# Designing a minibinder against the penicillinase repressor

This site on the bacterial penicillinase repressor posed a problem of mixed chemistry. Its helices presented a greasy surface rich in phenylalanine, with glutamates on either flank and a loop offering polar backbone groups. A binder had to cover the nonpolar middle while accommodating neighbors that normally interact with water.

The target sequence: MQLSNSEEQLMEHLWKLEKAFMKDLLEAYPEPKPATTTVATLLKRMIDKKFVAYNEFGNSREYYPLVEKTVYFSKHVNGLISSFFNNSASQFASFFTKGTNLSASELEELRKIIDSEIQKKKK

The starting design, a 67-residue minibinder that met the site with its second and third helices: SEDSKYSKKELRKLYAKYARKFARLYKKTGNIIAKMFAKQLRIMSKKGIYSYKFALLARYVFKLLAN

In silico complex, binder last:
């Protein structure tokens, strides 16, 4: 389940606002702003895809995300890591450590991140 | 399909864009992952090696880290 580039842009505004009426979403865009009908069409598609829901307040809809930003981007990152590095952690590590000139302290910082993740997965 | 979505010229621009974005993020936050991506994008650009999948990976990783 995937958002288009335009849908991602709108979704990023919604994640920042956490909940938003149409006017709040329009105000979040830089100039030139999209037409209201354009944003409405994107919202309909995103609701159909189950990324967005809304509550009704009189004649107005307050939109909110159903999928968290970190969940969305982490899923895509994981898929791309699998595809680009052939599901190989050693290819990932080699690609970055051999290709960069990290200092000993920077390598140690990376090592601490890895150790922290190992501790989370032990038992 | 996956490797045909962007020309080499477009990929070169994306690599330069995200190399700058990651370098700025590292300067601001000290996040070592941002430095790794900035360096790798620059190294690949200097070698003329461009991958659509790596450009997408860089974009999405940046979105995660920039928050």
């Amino acid at each position: 389940m995937q958002l288009s580039n335009s849908e991602e842009q709108l979704m990023e505004h919604l994640w920042k606002l956490e909940k938003a009426f149409m006017k709040d979403l329009l105000e979040a865009y830089p100039e030139p702003k999209p037409a209201t009908t354009t944003v409405a069409t994107l919202l309909k598609r995103m609701i159909d895809k189950k990324f967005v829901a809304y509550n009704e307040f009189g004649n107005s809809r307050e939109y909110y995300p159903l999928v968290e930003k970190t969940v969305y981007f982490s899923k895509h990152v994981n898929g791309l890591i699998s595809s680009f590095f052939n599901n190989s952690a050693s290819q990932f590590a080699s690609f970055f450590t051999k290709g960069t000139n990290l200092s000993a302290s920077e390598l140690e910082e990376l090592r601490k991140i890895i150790d922290s993740e190992i501790q989370k997965k032990k038992k | 399909s996956e490797d045909s979505k962007y020309s080499k010229k477009e990929l070169r621009k994306l690599y330069a864009k995200y190399a700058r974005k990651f370098a700025r993020l590292y300067k601001k936050t000290g996040n070592i992952i941002a430095k790794m991506f900035a360096k790798q994008l620059r190294i690949m650009s200097k070698k003329g090696i461009y991958s659509y999948k790596f450009a997408l990976l860089a974009r999405y990783v940046f979105k995660l880290l920039a928050n």

All structures and binding outcomes described here were computed, and none was measured in an experiment. Each variant was made from the current lead, the best design up to that point, and compared with it.

## The nonpolar middle and its borders

The first edit, S51L, replaced a binder loop serine that only grazed target F84. Predicted binding was essentially unchanged, so the starting design remained the lead. Leucine settled against F84 and binder Y60 leaned onto target E8, but binder L57 lost target I81, perhaps cancelling the gains.

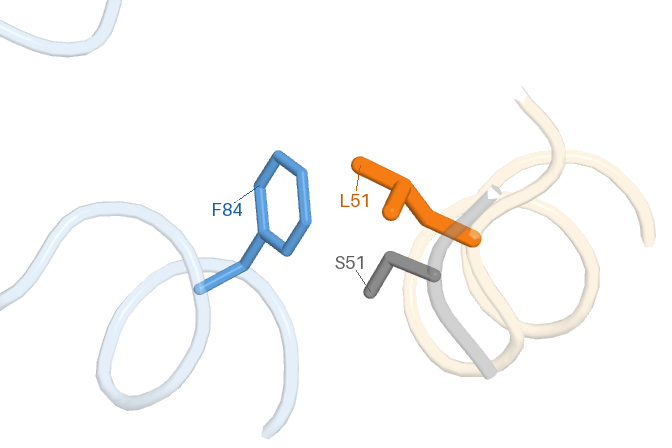
S51L beside target F84, with the old side chain in gray, the new one in orange and target residues in blue. Dashes in these pictures mark polar contacts in a single prediction; the text follows the consensus of the predictions, so the two can differ.

L57W and K63P both altered helix 3, where L57 lay against target V77, L80 and I81, and K63 touched target F73 and formed a salt bridge with target E12. The pair was disfavored by the calculation. No reliable binding pose emerged. Tryptophan may have been too bulky, or proline may have disturbed the helix while removing the charge pair.

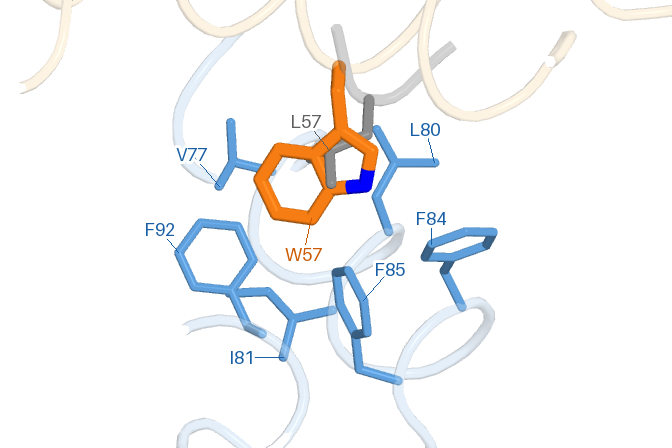
L57W among target V77, L80, I81, F84, F85 and F92.

Q40L changed a glutamine resting on target F95 and F96, while L64M changed a leucine against target T70, F73 and V77. This variant was predicted to bind more weakly. Its placement was uncertain, leaving open whether the loss of glutamine's polar amide or the more flexible methionine was responsible.

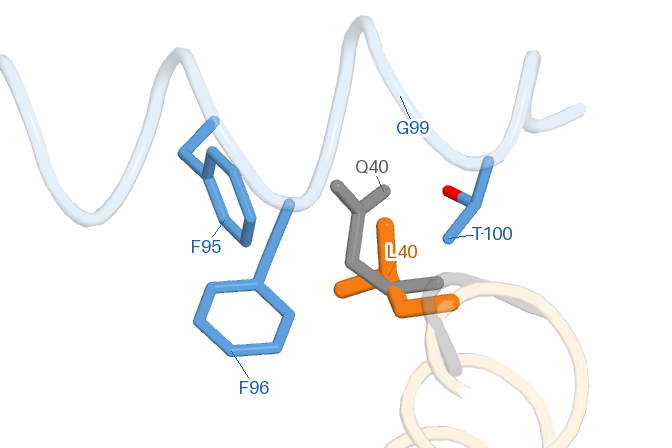
Q40L near target F95, F96, G99 and T100.

On helix 2, I32M replaced an isoleucine lying against target E106 and E109. The edit was expected to hurt. The complex could not be modelled with confidence, but a compact, branched side chain may suit this edge better than a long, mobile one.

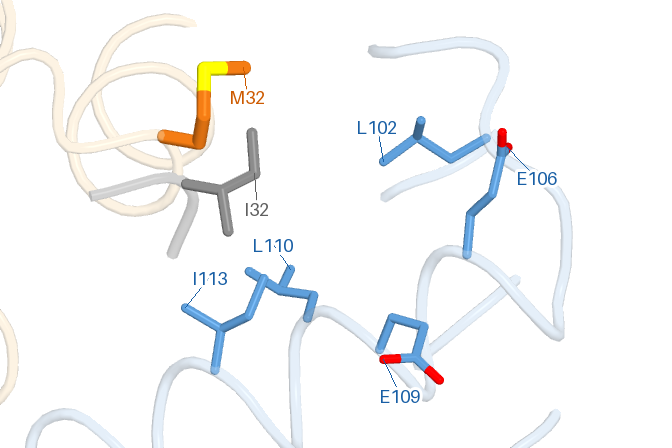
I32M with target L102, E106, E109, L110 and I113.

F37Y came with Y60H. Binder F37 touched target F96, while Y60 hydrogen-bonded to target E8 and lay against F73, H76 and L80. The calculation disfavored the combination and gave no dependable pose. Histidine's shorter reach may have kept it from serving both the glutamate and the nonpolar patch, although the edits were not separated.

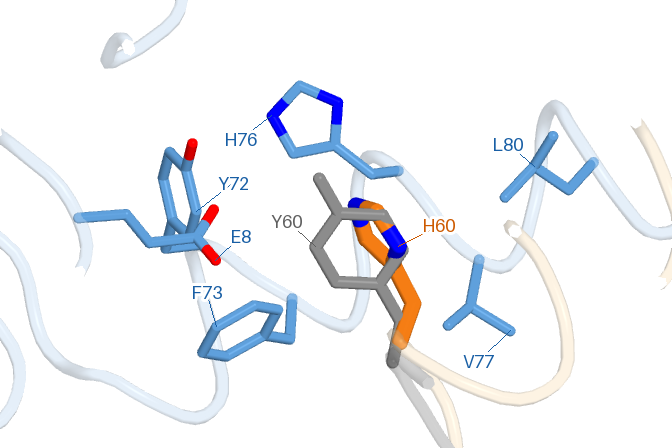
Y60H among target E8, Y72, F73, H76, V77 and L80.

## The acidic flank and the phenylalanine cluster

K35L removed a lysine salt-bridged to target E106, and V61T replaced a valine touching target V77. Together they were predicted to tighten binding, and both entered the current lead. L35 lay against target L102 as well as E106, T61 only brushed V77, and binder Y60 gained contact with target E8. Covering L102 may have been worth more than an exposed salt bridge, but neither edit was tested alone.

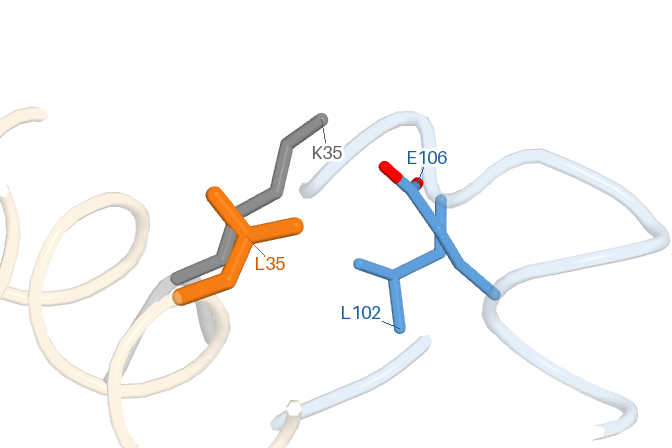
K35L beside target L102 and E106.

K39Y was paired with F54I. Binder K39 hydrogen-bonded to the backbone of target T100 and N101, and F54 nestled among target F84, F95 and F96. Predicted binding was much weaker, with no trustworthy pose. Losing the lysine's grip on the loop, the ring within the aromatic cluster, or both could account for it.

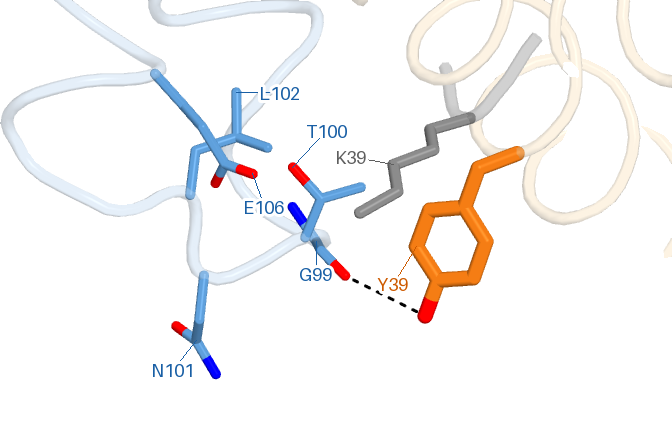
K39Y near target G99, T100, N101, L102 and E106.

L57Y, made alone, replaced the leucine against target V77, L80 and I81. It was strongly disfavored by the calculation, which could not settle on a bound arrangement. This nonpolar recess probably had little room for a larger ring and little to offer a hydroxyl group.

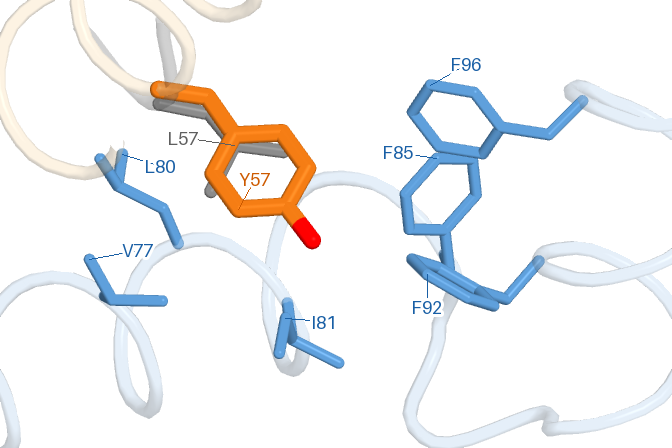
L57Y among target V77, L80, I81, F85, F92 and F96.

Q40F and M44D changed helix 2 residues that both touched target F95, with Q40 also reaching F96. The edits were expected to hurt, and the new contacts could not be determined. Aspartate would be costly to strip of water beside a phenylalanine, and, as in the Q40L variant, the glutamine amide was gone.

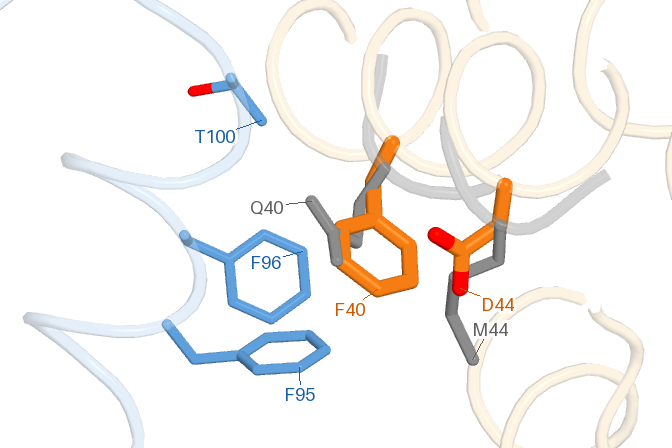
Q40F and M44D with target F95, F96 and T100.

S51L was made again, now alongside the lead's L35 and T61, with the serine still only skimming target F84. This variant was predicted to bind more tightly and became the current lead. L51 and binder K53 both met F84, while binder L57 reached target F85. Fuller coverage of these rings was the likely benefit, though the contacts did not reveal why it depended on the background.

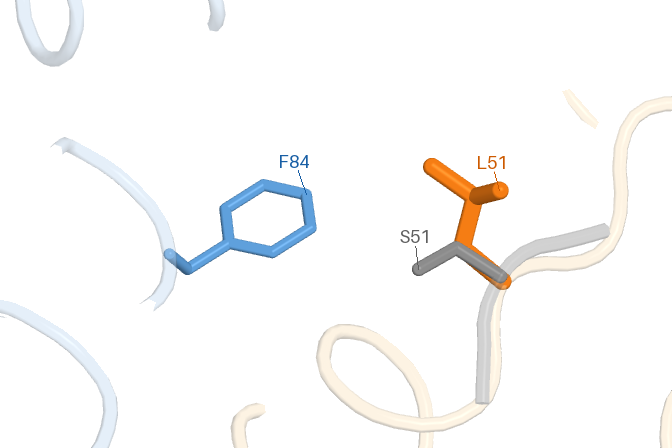
S51L next to target F84.

## The target loop and the neighboring helices

D3N changed a binder loop residue with no lasting target contact. K39F, made with it, replaced the lysine that bonded to the backbone of target T100 and N101 and touched L102. The calculation strongly disfavored the pair and left its placement unresolved. K39F was the likelier cause, since a phenyl ring cannot replace those hydrogen bonds.

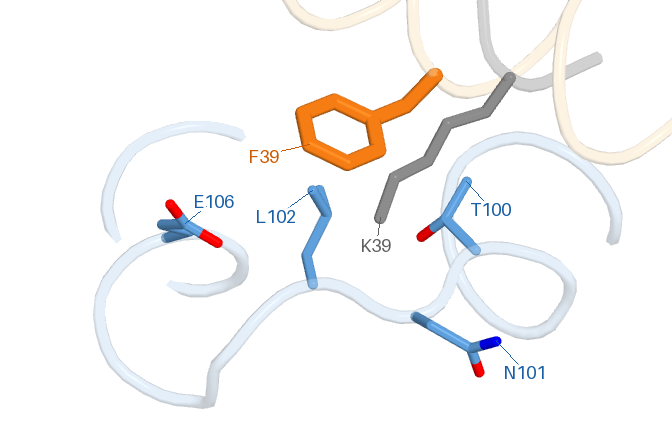
K39F near target T100, N101, L102 and E106.

F37Y was next combined with I43K, at positions touching target F96 and T100, respectively. The pair was expected to help, and both edits were carried forward. Y37 stayed against F96, and K43 hydrogen-bonded to the backbone of target K98, although binder K39 lost its bond to T100 and binder R59 its bond to target N5. Lysine's amino group plausibly suited the loop's carbonyls. The result also pointed to Y60H as the earlier liability, without showing that Y37 itself helped.

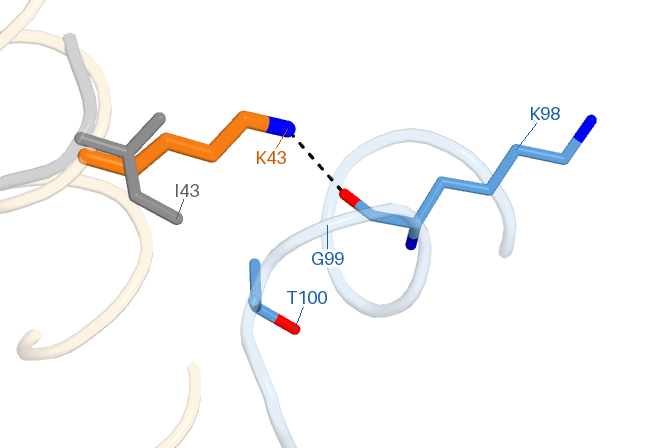
I43K beside target K98, G99 and T100.

E2G, at a binder position without a steady partner, accompanied L57Y, where leucine now touched target V77, L80, I81 and F85. Much weaker binding was predicted. No convincing pose was found, echoing L57Y alone and again suggesting a crowded recess.

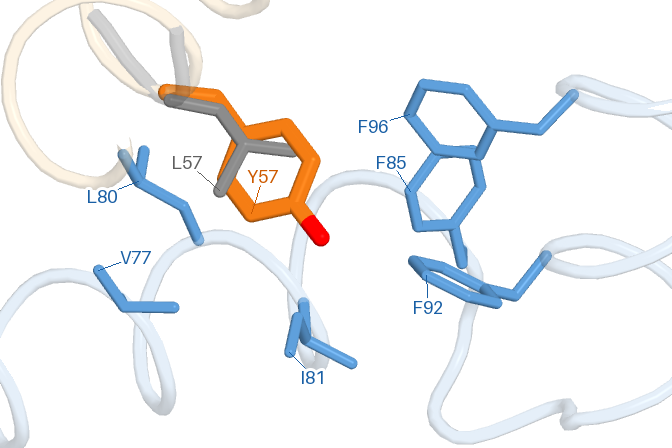
L57Y surrounded by target V77, L80, I81, F85, F92 and F96.

## Helix 3 and the target's N-terminal edge

E2I altered the same unengaged binder position, while L56M replaced a leucine against target L80. The calculation showed no clear preference, and the lead was retained. Methionine kept the L80 contact, apparently an adequate nonpolar substitute, while binder R59 lost its salt bridge to target E8.

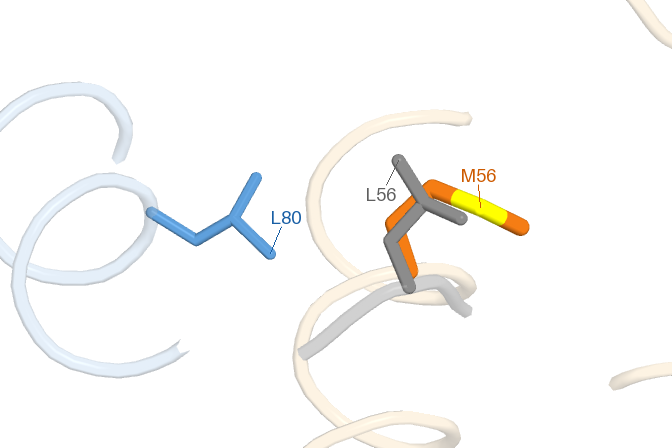
L56M beside target L80.

G30K changed a binder loop glycine that just brushed target E109, and R59Y replaced the arginine paired with target E8. The calculation favored this variant, making it the current lead. K30 had no lasting target contact, Y59 hydrogen-bonded to E8, and binder L64 gained target S74. A neutral hydrogen-bond donor seemed sufficient at E8, but the credit could not be divided between the edits.

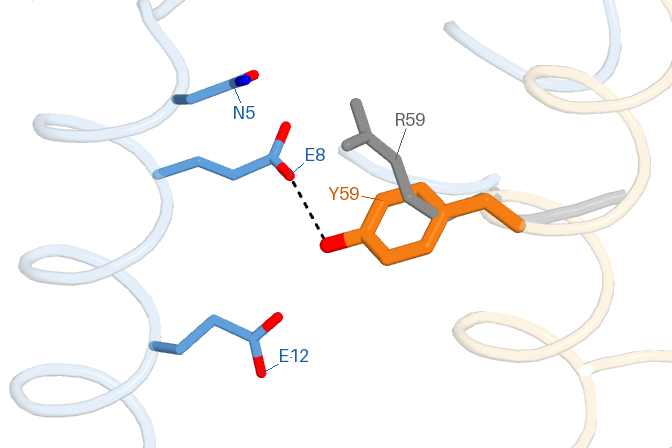
R59Y with target N5, E8 and E12.

K39F was then paired with Y59S. Binder K39 touched target T100 and L102, bonded to the N101 backbone and formed a salt bridge with E106, while Y59 bonded to target E8. The variant was predicted to bind far more weakly. F39 retained only T100, S59 had no steady partner, and binder L57 lost target F85. Stripping polar links from both flanks probably explained the drop.

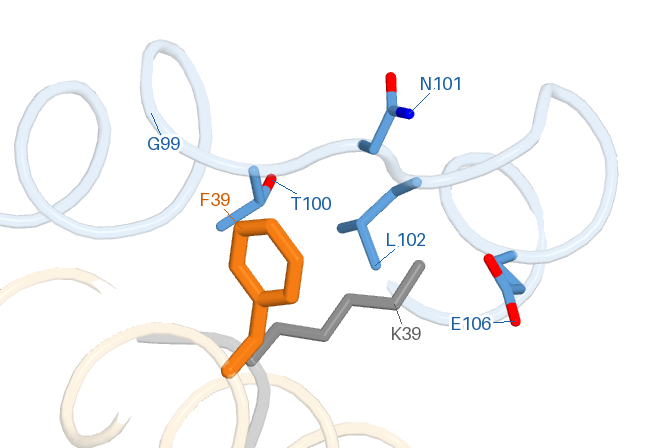
K39F among target G99, T100, N101, L102 and E106.

F54H changed the ring held among target F84, F95 and F96, and Y59R reverted the tyrosine bonded to target E8. These edits were expected to hurt greatly. H54 kept F84 and F95 but lost F96, and R59 bonded to target N5 instead of E8. Binder L57 traded target F85 for F96, binder I32 reached target L110, and binder K39 regained the target's T100 backbone. A smaller, polar ring probably fitted the cluster poorly, though the reversion may have contributed.

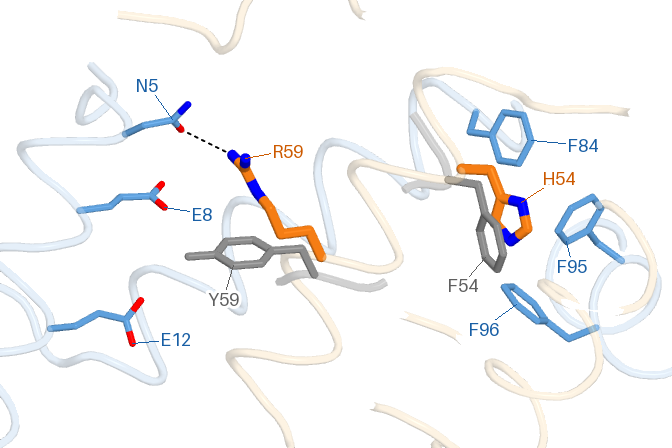
F54H and Y59R with target N5, E8, E12, F84, F95 and F96.

Y37G removed the ring against target F96, while L56R replaced the leucine against target L80. The calculation strongly disfavored the variant and could not place it reliably. Glycine may have left a gap and loosened helix 2, and arginine may have brought an unwelcome charge to a nonpolar contact.

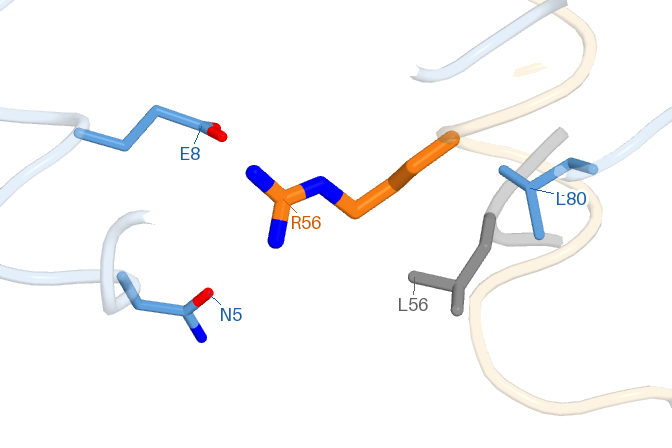
L56R, laid onto the earlier design's pose, with target N5, E8 and L80.

## The whole interface

The best design carried G30K, K35L, F37Y, I43K, S51L, R59Y and V61T. It was predicted to bind far more tightly than the start, with a confidently modelled interface.

Its sequence: SEDSKYSKKELRKLYAKYARKFARLYKKTKNIIALMYAKQLRKMSKKGIYLYKFALLAYYTFKLLAN

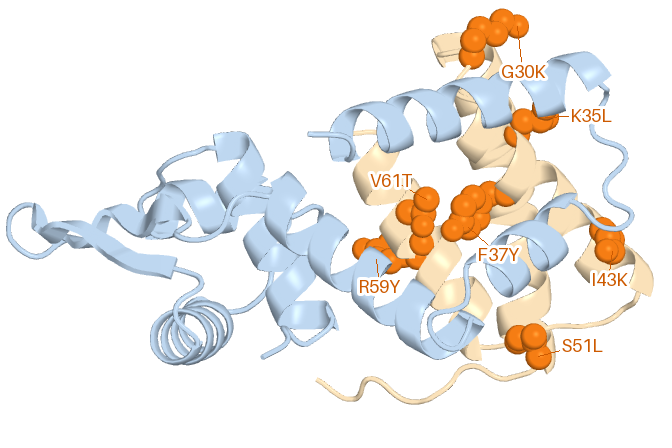
The final complex, with the target in pale blue, the binder in pale orange and side chains that differ from the start as orange spheres.

The predictions favored a closely fitted nonpolar center: binder F54 among target F84, F95 and F96, L57 in the recess lined by target V77, L80, I81 and F85, and an aromatic ring at binder position 37 against F96. Leucine or methionine served at 56, and leucine at 51 was favored once L35 and T61 were present. Near target E106, the preferred designs held I32 and L35.

Around that center, they favored side chains able to donate hydrogen bonds. Binder K39, Q40 and K43 engaged the target backbone at N101, F95 and K98, respectively, Y59 and Y60 bonded to target E8, and K63 paired with target E12.

The clearest things to avoid were tyrosine at binder position 57 and methionine at 32, each disfavored alone. Every variant with an aromatic residue at 39 was also strongly disfavored, though each carried a second edit. Paired edits argued more tentatively against shrinking F54 or Y60, making 40 nonpolar, placing charge at 44 or 56, and putting glycine or proline into the contacting helices.